# Reading a minibinder interface, side chain by side chain

The target is a maltose/galactoside acetyltransferase domain-containing protein from Actinomycetes, possibly a single domain of it. Its site spans several strands and neighbouring loops, with aromatic, aliphatic, polar and charged residues.

Target sequence: MYVRTPEFARHAERIAEVTDATSRLNVLPFSDSEGRAELLSVVFGGPLPESVTIYPPFFTEYGLNTTFGERVFVNQGCTFMDKGGIRIGDRVMIAPKVSLITGGHPLPLAERREYLSFAPVVIEDDVWIGTAAVVTQGVTIGAGSVVAAGAVVTRDVPAGTVVAGVPARVIKTAG

Starting minibinder, 73 residues: SKFSGGLSDYEKMMIELAEAMTKMMEDPKKWDEVKPGNLTEDSVDAFLAFLKENGLDFTREEVKIFFAEELGF

The binder meets this site through helices 1, 2 and 4 and nearby loops. All structures and outcomes here are computed rather than measured, so experiments might disagree.

## 1. Position 19

In binder helix 1, E19 forms a salt bridge with target K172. What follows from E to I at position 19?

Result: The mutant is predicted to bind better and becomes the running best. Isoleucine gives up the salt bridge and a hydrogen bond to the target's G175 backbone, and rests against target V162, K172 and A174. Binder E16 now pairs with that lysine, and binder F3 also touches it. The design probably gains nonpolar packing while a neighbour takes over the charge pairing.

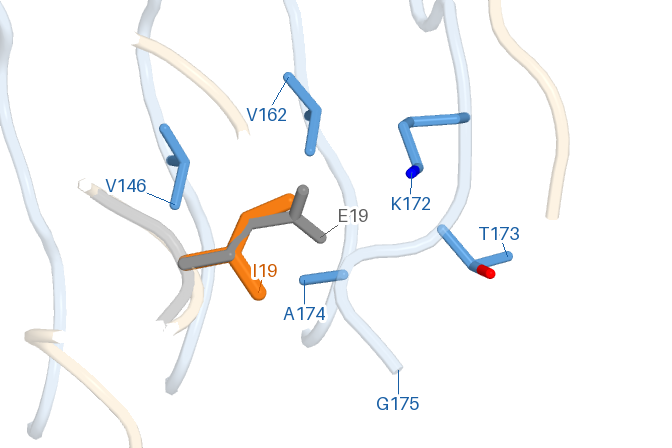
E to I at position 19, with the old side chain gray, the new one orange, and target residues including V162, K172 and A174 blue. Throughout, dashed lines are the polar contacts of just the one model drawn; some don't hold up in repeat predictions, and the text doesn't count them.

## 2. Positions 16, 19 and 70

What happens with E to D at position 16, I to K at position 19 and E to I at position 70?

Result: This mutant greatly underperforms the running best in silico. It has no reliable bound structure, so only the old contacts offer clues. Isoleucine cannot supply the side-chain hydrogen bonds that E70, in binder helix 4, makes to target T131, and the new lysine may repel target K172.

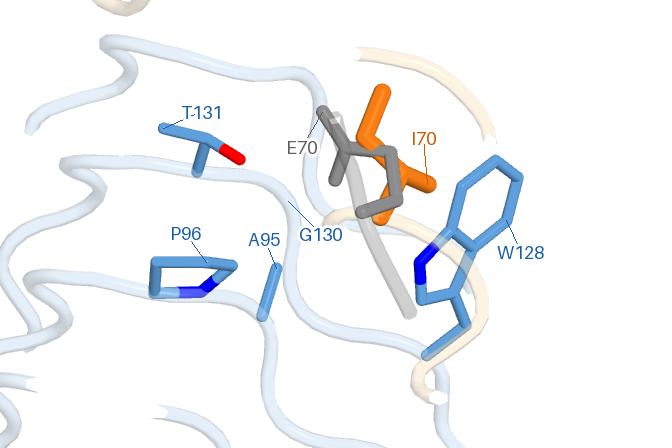
E to I at position 70, with target A95, W128 and T131.

## 3. Positions 16, 23 and 70

How about E to M at position 16, K to V at position 23 and E to Y at position 70?

Result: A much weaker binder is expected, and its placement is uncertain. Methionine cannot keep the salt bridge to target K172, valine may not reach target G175, and tyrosine puts a bulky ring where a carboxylate bonded to target T131. Any of these could contribute.

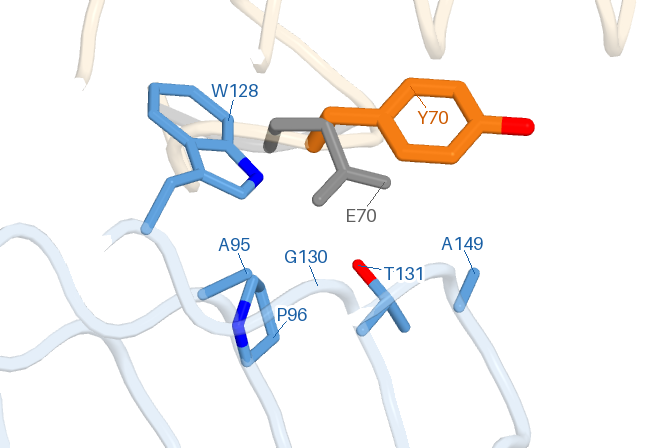
E to Y at position 70, overlaid on the earlier pose beside target A95, W128 and T131.

## 4. Positions 3, 16 and 71

What do larger aromatics do: F to W at position 3, E to W at position 16 and L to Y at position 71?

Result: Predicted binding is far worse, with no dependable pose. In the running best, binder F3 touches target I171 and K172, while the binder's loop residue L71 lies against target F73 and W128. Larger rings may crowd these spots, and position 16 again loses its charge.

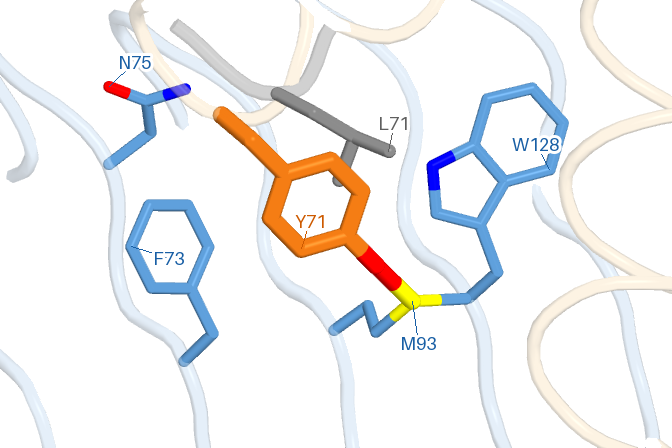
L to Y at position 71, among target F73, N75, M93 and W128.

## 5. Positions 68 and 72

Where do A to K at position 68 and G to Q at position 72 take the design?

Result: The pair outperforms the running best in silico, and both replacements carry forward. Position 68, in helix 4, has no lasting target contact either way. Binder G72 only grazed target N75, whereas glutamine reaches target Y55, and the binder's L71 backbone gains a hydrogen bond to target N75. This suggests a better seated loop, though the two replacements cannot be judged separately.

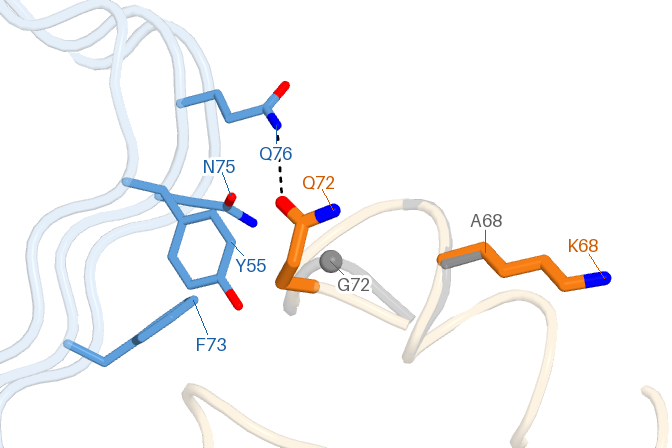
G to Q at position 72 and A to K at position 68, with target Y55, F73 and N75.

## 6. Positions 2, 71 and 72

What would you expect from K to R at position 2, L to I at position 71 and Q to L at position 72?

Result: The mutant is predicted to bind far worse and cannot be placed reliably. Binder K2 had little contact to lose, so suspicion falls on the other two. Isoleucine branches closer to the backbone than leucine and may fit target F73 and W128 poorly, while position 72 loses its amide beside target Y55.

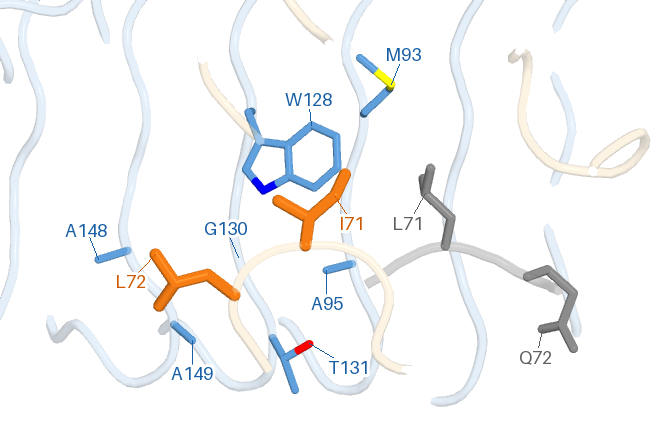
L to I at position 71 and Q to L at position 72, overlaid on the earlier pose with target M93, W128 and T131.

## 7. Positions 2, 26 and 38

How does the binder respond to K to N at position 2, E to R at position 26 and N to Q at position 38?

Result: It is expected to be a stronger binder, and all three replacements join the running best. Binder E26, in helix 1, sat near the likewise negative target D126. Arginine keeps that contact and plausibly relieves repulsion, although no salt bridge appears. The other two new residues make no steady target contact. Elsewhere, binder K23 gains a hydrogen bond to the target's G175 backbone, and binder Q72 settles against target N75.

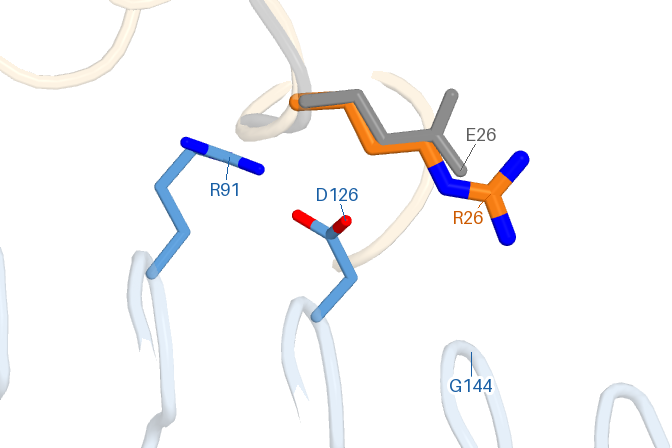
E to R at position 26, with target R91, D126 and G144.

## 8. Position 4

Does S to T at position 4 make a difference?

Result: Predicted binding is about the same, so the running best keeps serine. Neither side chain engages the target consistently from this loop, which probably leaves the extra methyl group with little to do.

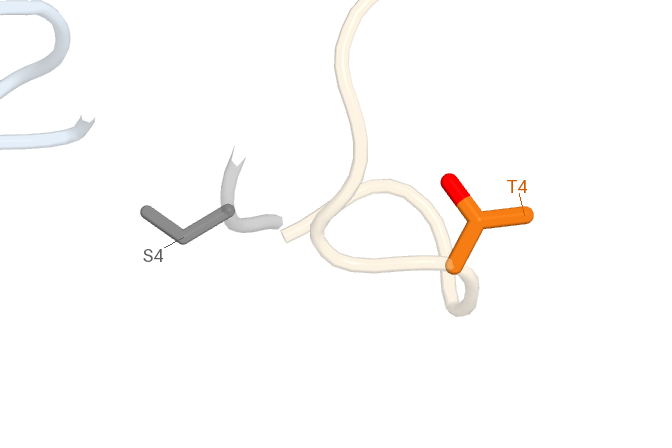
S to T at position 4, with the old binder overlaid on the new pose and no target residue close enough to draw.

## 9. Positions 3, 18 and 21

What comes of F to I at position 3, A to I at position 18 and M to H at position 21?

Result: The combination underperforms in silico by a wide margin. Binder I3 only brushes target G165. Binder I18 adds contact with target V146, but H21 loses methionine's contact with target W128. Binder I15 also leaves target A148, and hydrogen bonds to target G175 and Y55 disappear. Extra bulk or polarity beside the target tryptophan may displace helix 1.

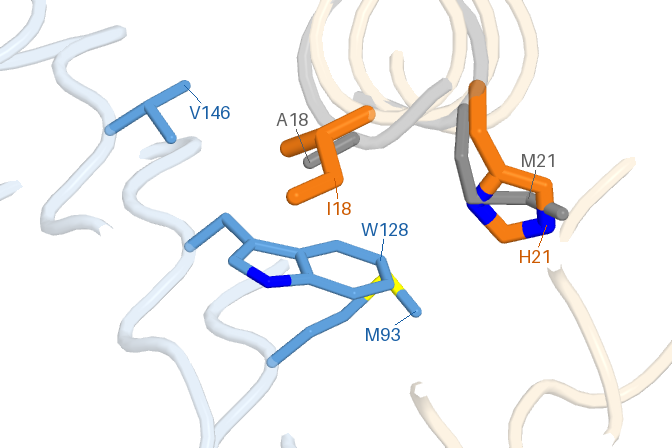
M to H at position 21 and A to I at position 18, with target M93, W128 and V146.

## 10. Positions 31 and 72

And W to E at position 31, together with Q to F at position 72?

Result: This is expected to be a far weaker binder, and no trustworthy pose emerges. W31, in binder helix 2, spreads across target R71, V72, F73, R91 and M93, a surface glutamate is unlikely to cover even with arginines nearby. Phenylalanine also lacks the amide with which binder Q72 bonds to target N75.

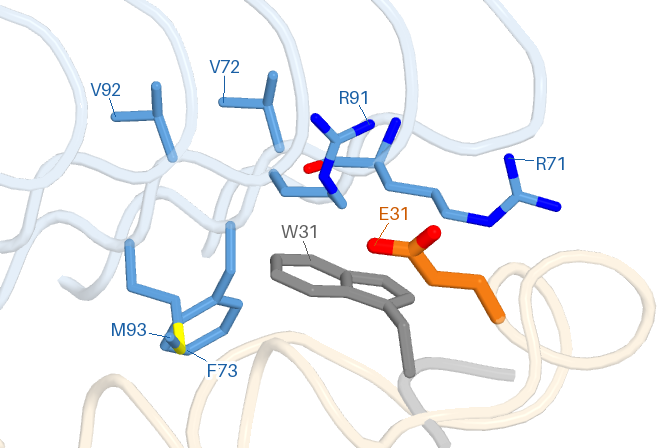
W to E at position 31, overlaid on the earlier pose with target R71, F73, R91 and M93.

## 11. Positions 15 and 32

How do I to L at position 15 and D to E at position 32 fare?

Result: They are predicted to bind much worse. Binder L15 touches target A148 and V162, but E32 loses aspartate's salt bridge to target R71. Binder W31 also slips off target V72 and F73. Even with their chemistry conserved, altered length and branching may unsettle neighbouring contacts.

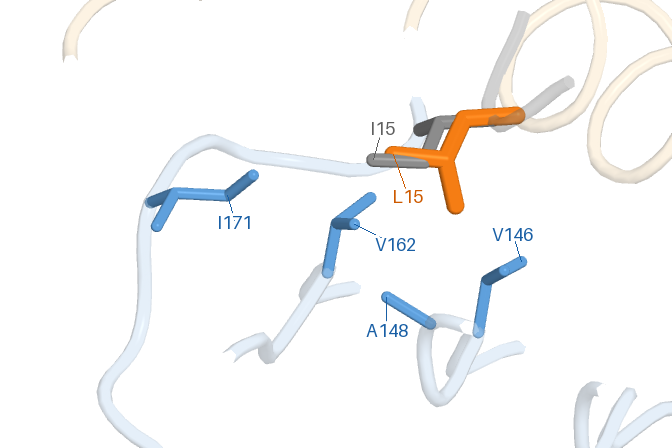
I to L at position 15, with target V146, A148 and V162.

## 12. Positions 22 and 70

What is the effect of T to F at position 22 with E to M at position 70?

Result: In silico the mutant underperforms heavily, leaving its binding position unresolved. Phenylalanine may be too large and nonpolar for threonine's place against target D126. Methionine has roughly glutamate's reach but is a poor hydrogen-bond partner for target T131.

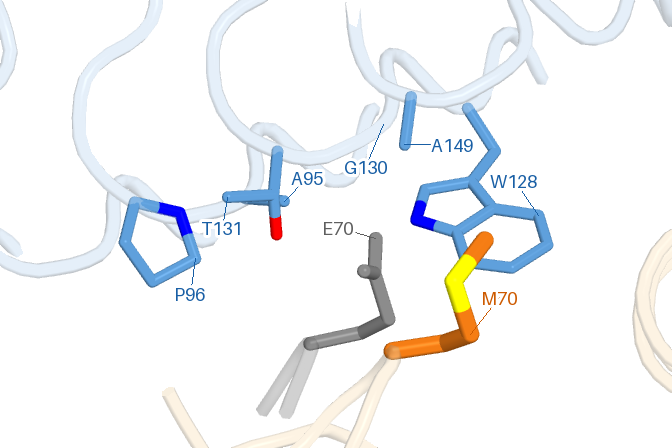
E to M at position 70, with target A95, W128 and T131.

## 13. Positions 4, 70 and 71

What about S to L at position 4, E to Q at position 70 and L to T at position 71?

Result: Much weaker binding is expected. Binder L4 finds target I171, but Q70 loses the hydrogen bonds to target N75 and T131. Binder T71 leaves target F73 and W128 for P96 and a backbone hydrogen bond to T131. This end of the binder seems to rearrange, with new contacts that fail to compensate.

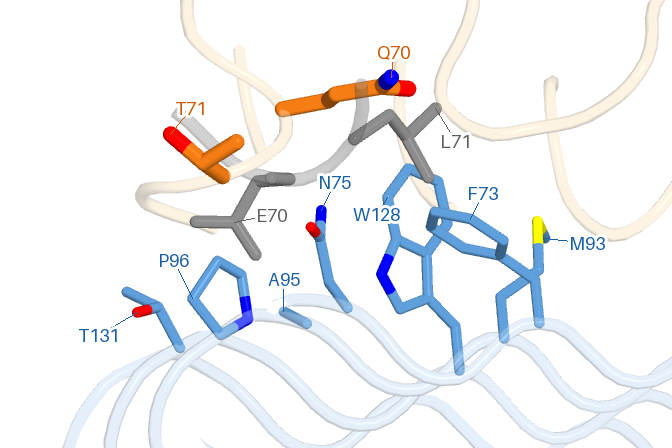
E to Q at position 70 and L to T at position 71, with target F73, P96, W128 and T131.

## 14. Positions 31, 70 and 72

What do smaller residues do: W to Y at position 31, E to N at position 70 and Q to G at position 72?

Result: The mutant is predicted to bind far worse. Tyrosine retains only target R71, asparagine makes no bond to target T131, and glycine loses target Y55. Binder R26 gains a salt bridge to target D126, but binder D32 loses its own to target R71. Thinner contact across the site probably explains the drop.

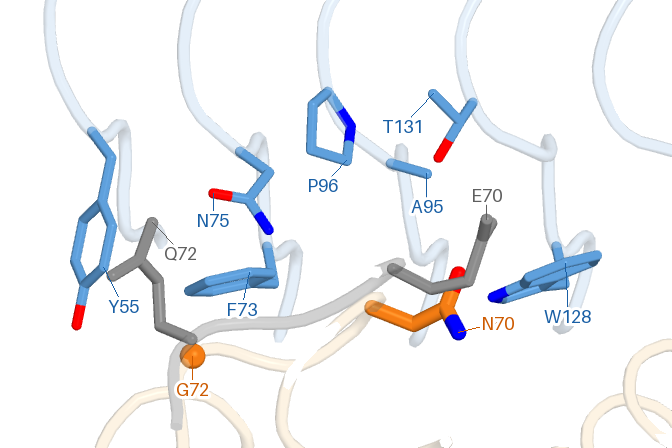
E to N at position 70 and Q to G at position 72, with target Y55, N75, W128 and T131.

## 15. Positions 22 and 64

How would you call T to Q at position 22 with K to E at position 64?

Result: It greatly underperforms the running best in silico. Glutamine adds hydrogen bonds to the target backbone at D126, G144 and S145, while position 64 stays off the interface. However, binder M21, K23 and W31 lose contacts with target M93, G175 and V72, respectively. The new bonds may come at the expense of overall fit, though the charge reversal could also matter.

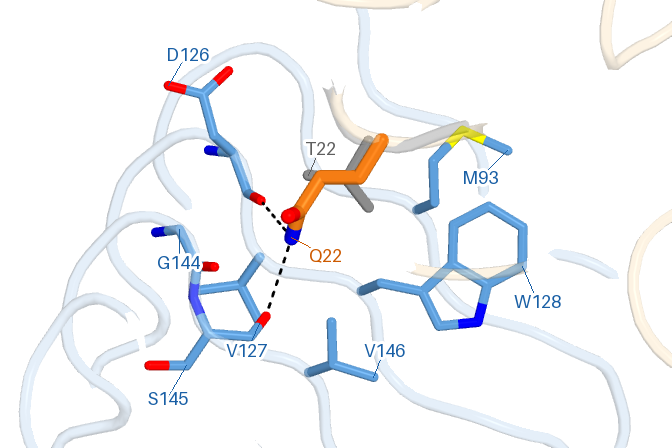
T to Q at position 22, with target D126, G144 and S145.

## What this target wants

The overall best is mutant 7, which also carries the replacements of mutants 1 and 5. It is predicted to bind far better than the start, with a confidently modelled interface.

Final sequence: SNFSGGLSDYEKMMIELAIAMTKMMRDPKKWDEVKPGQLTEDSVDAFLAFLKENGLDFTREEVKIFFKEELQF

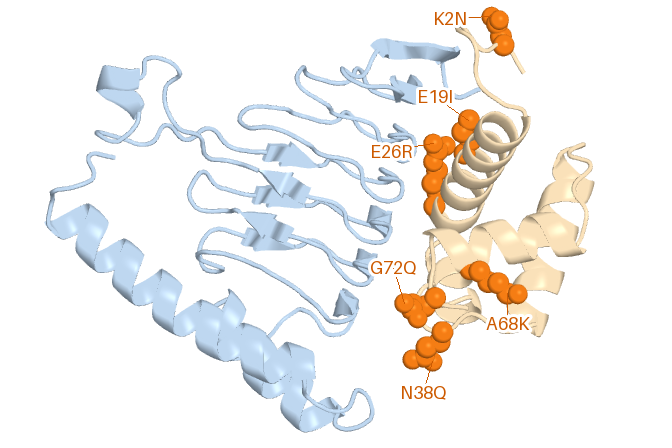
The final complex, with the target pale blue, the binder pale orange, and side chains that differ from the start as orange spheres.

The predictions favor nonpolar cover for target F73, M93 and W128, supplied by binder A18, M21, M25, W31, P36, F66 and L71. Binder I15 and I19 extend this to target A148 and V162. Only the benefit of isoleucine at position 19 is shown in isolation, so the other preferences are inferred.

Around that patch, they favor well-matched polar partners: binder E70 for target T131, binder Q72 for target Y55 and N75, binder D32 for target R71, and binder E16 for target K172. Beside target D126, they favor a compact T22 and arginine over glutamate at position 26.

They argue against disturbing binder W31, E70 or L71, since every mutant that does so is predicted to bind far worse, although each also carries other replacements. Similar chemistry or extra hydrogen bonds offer no guarantee when the surrounding packing is lost.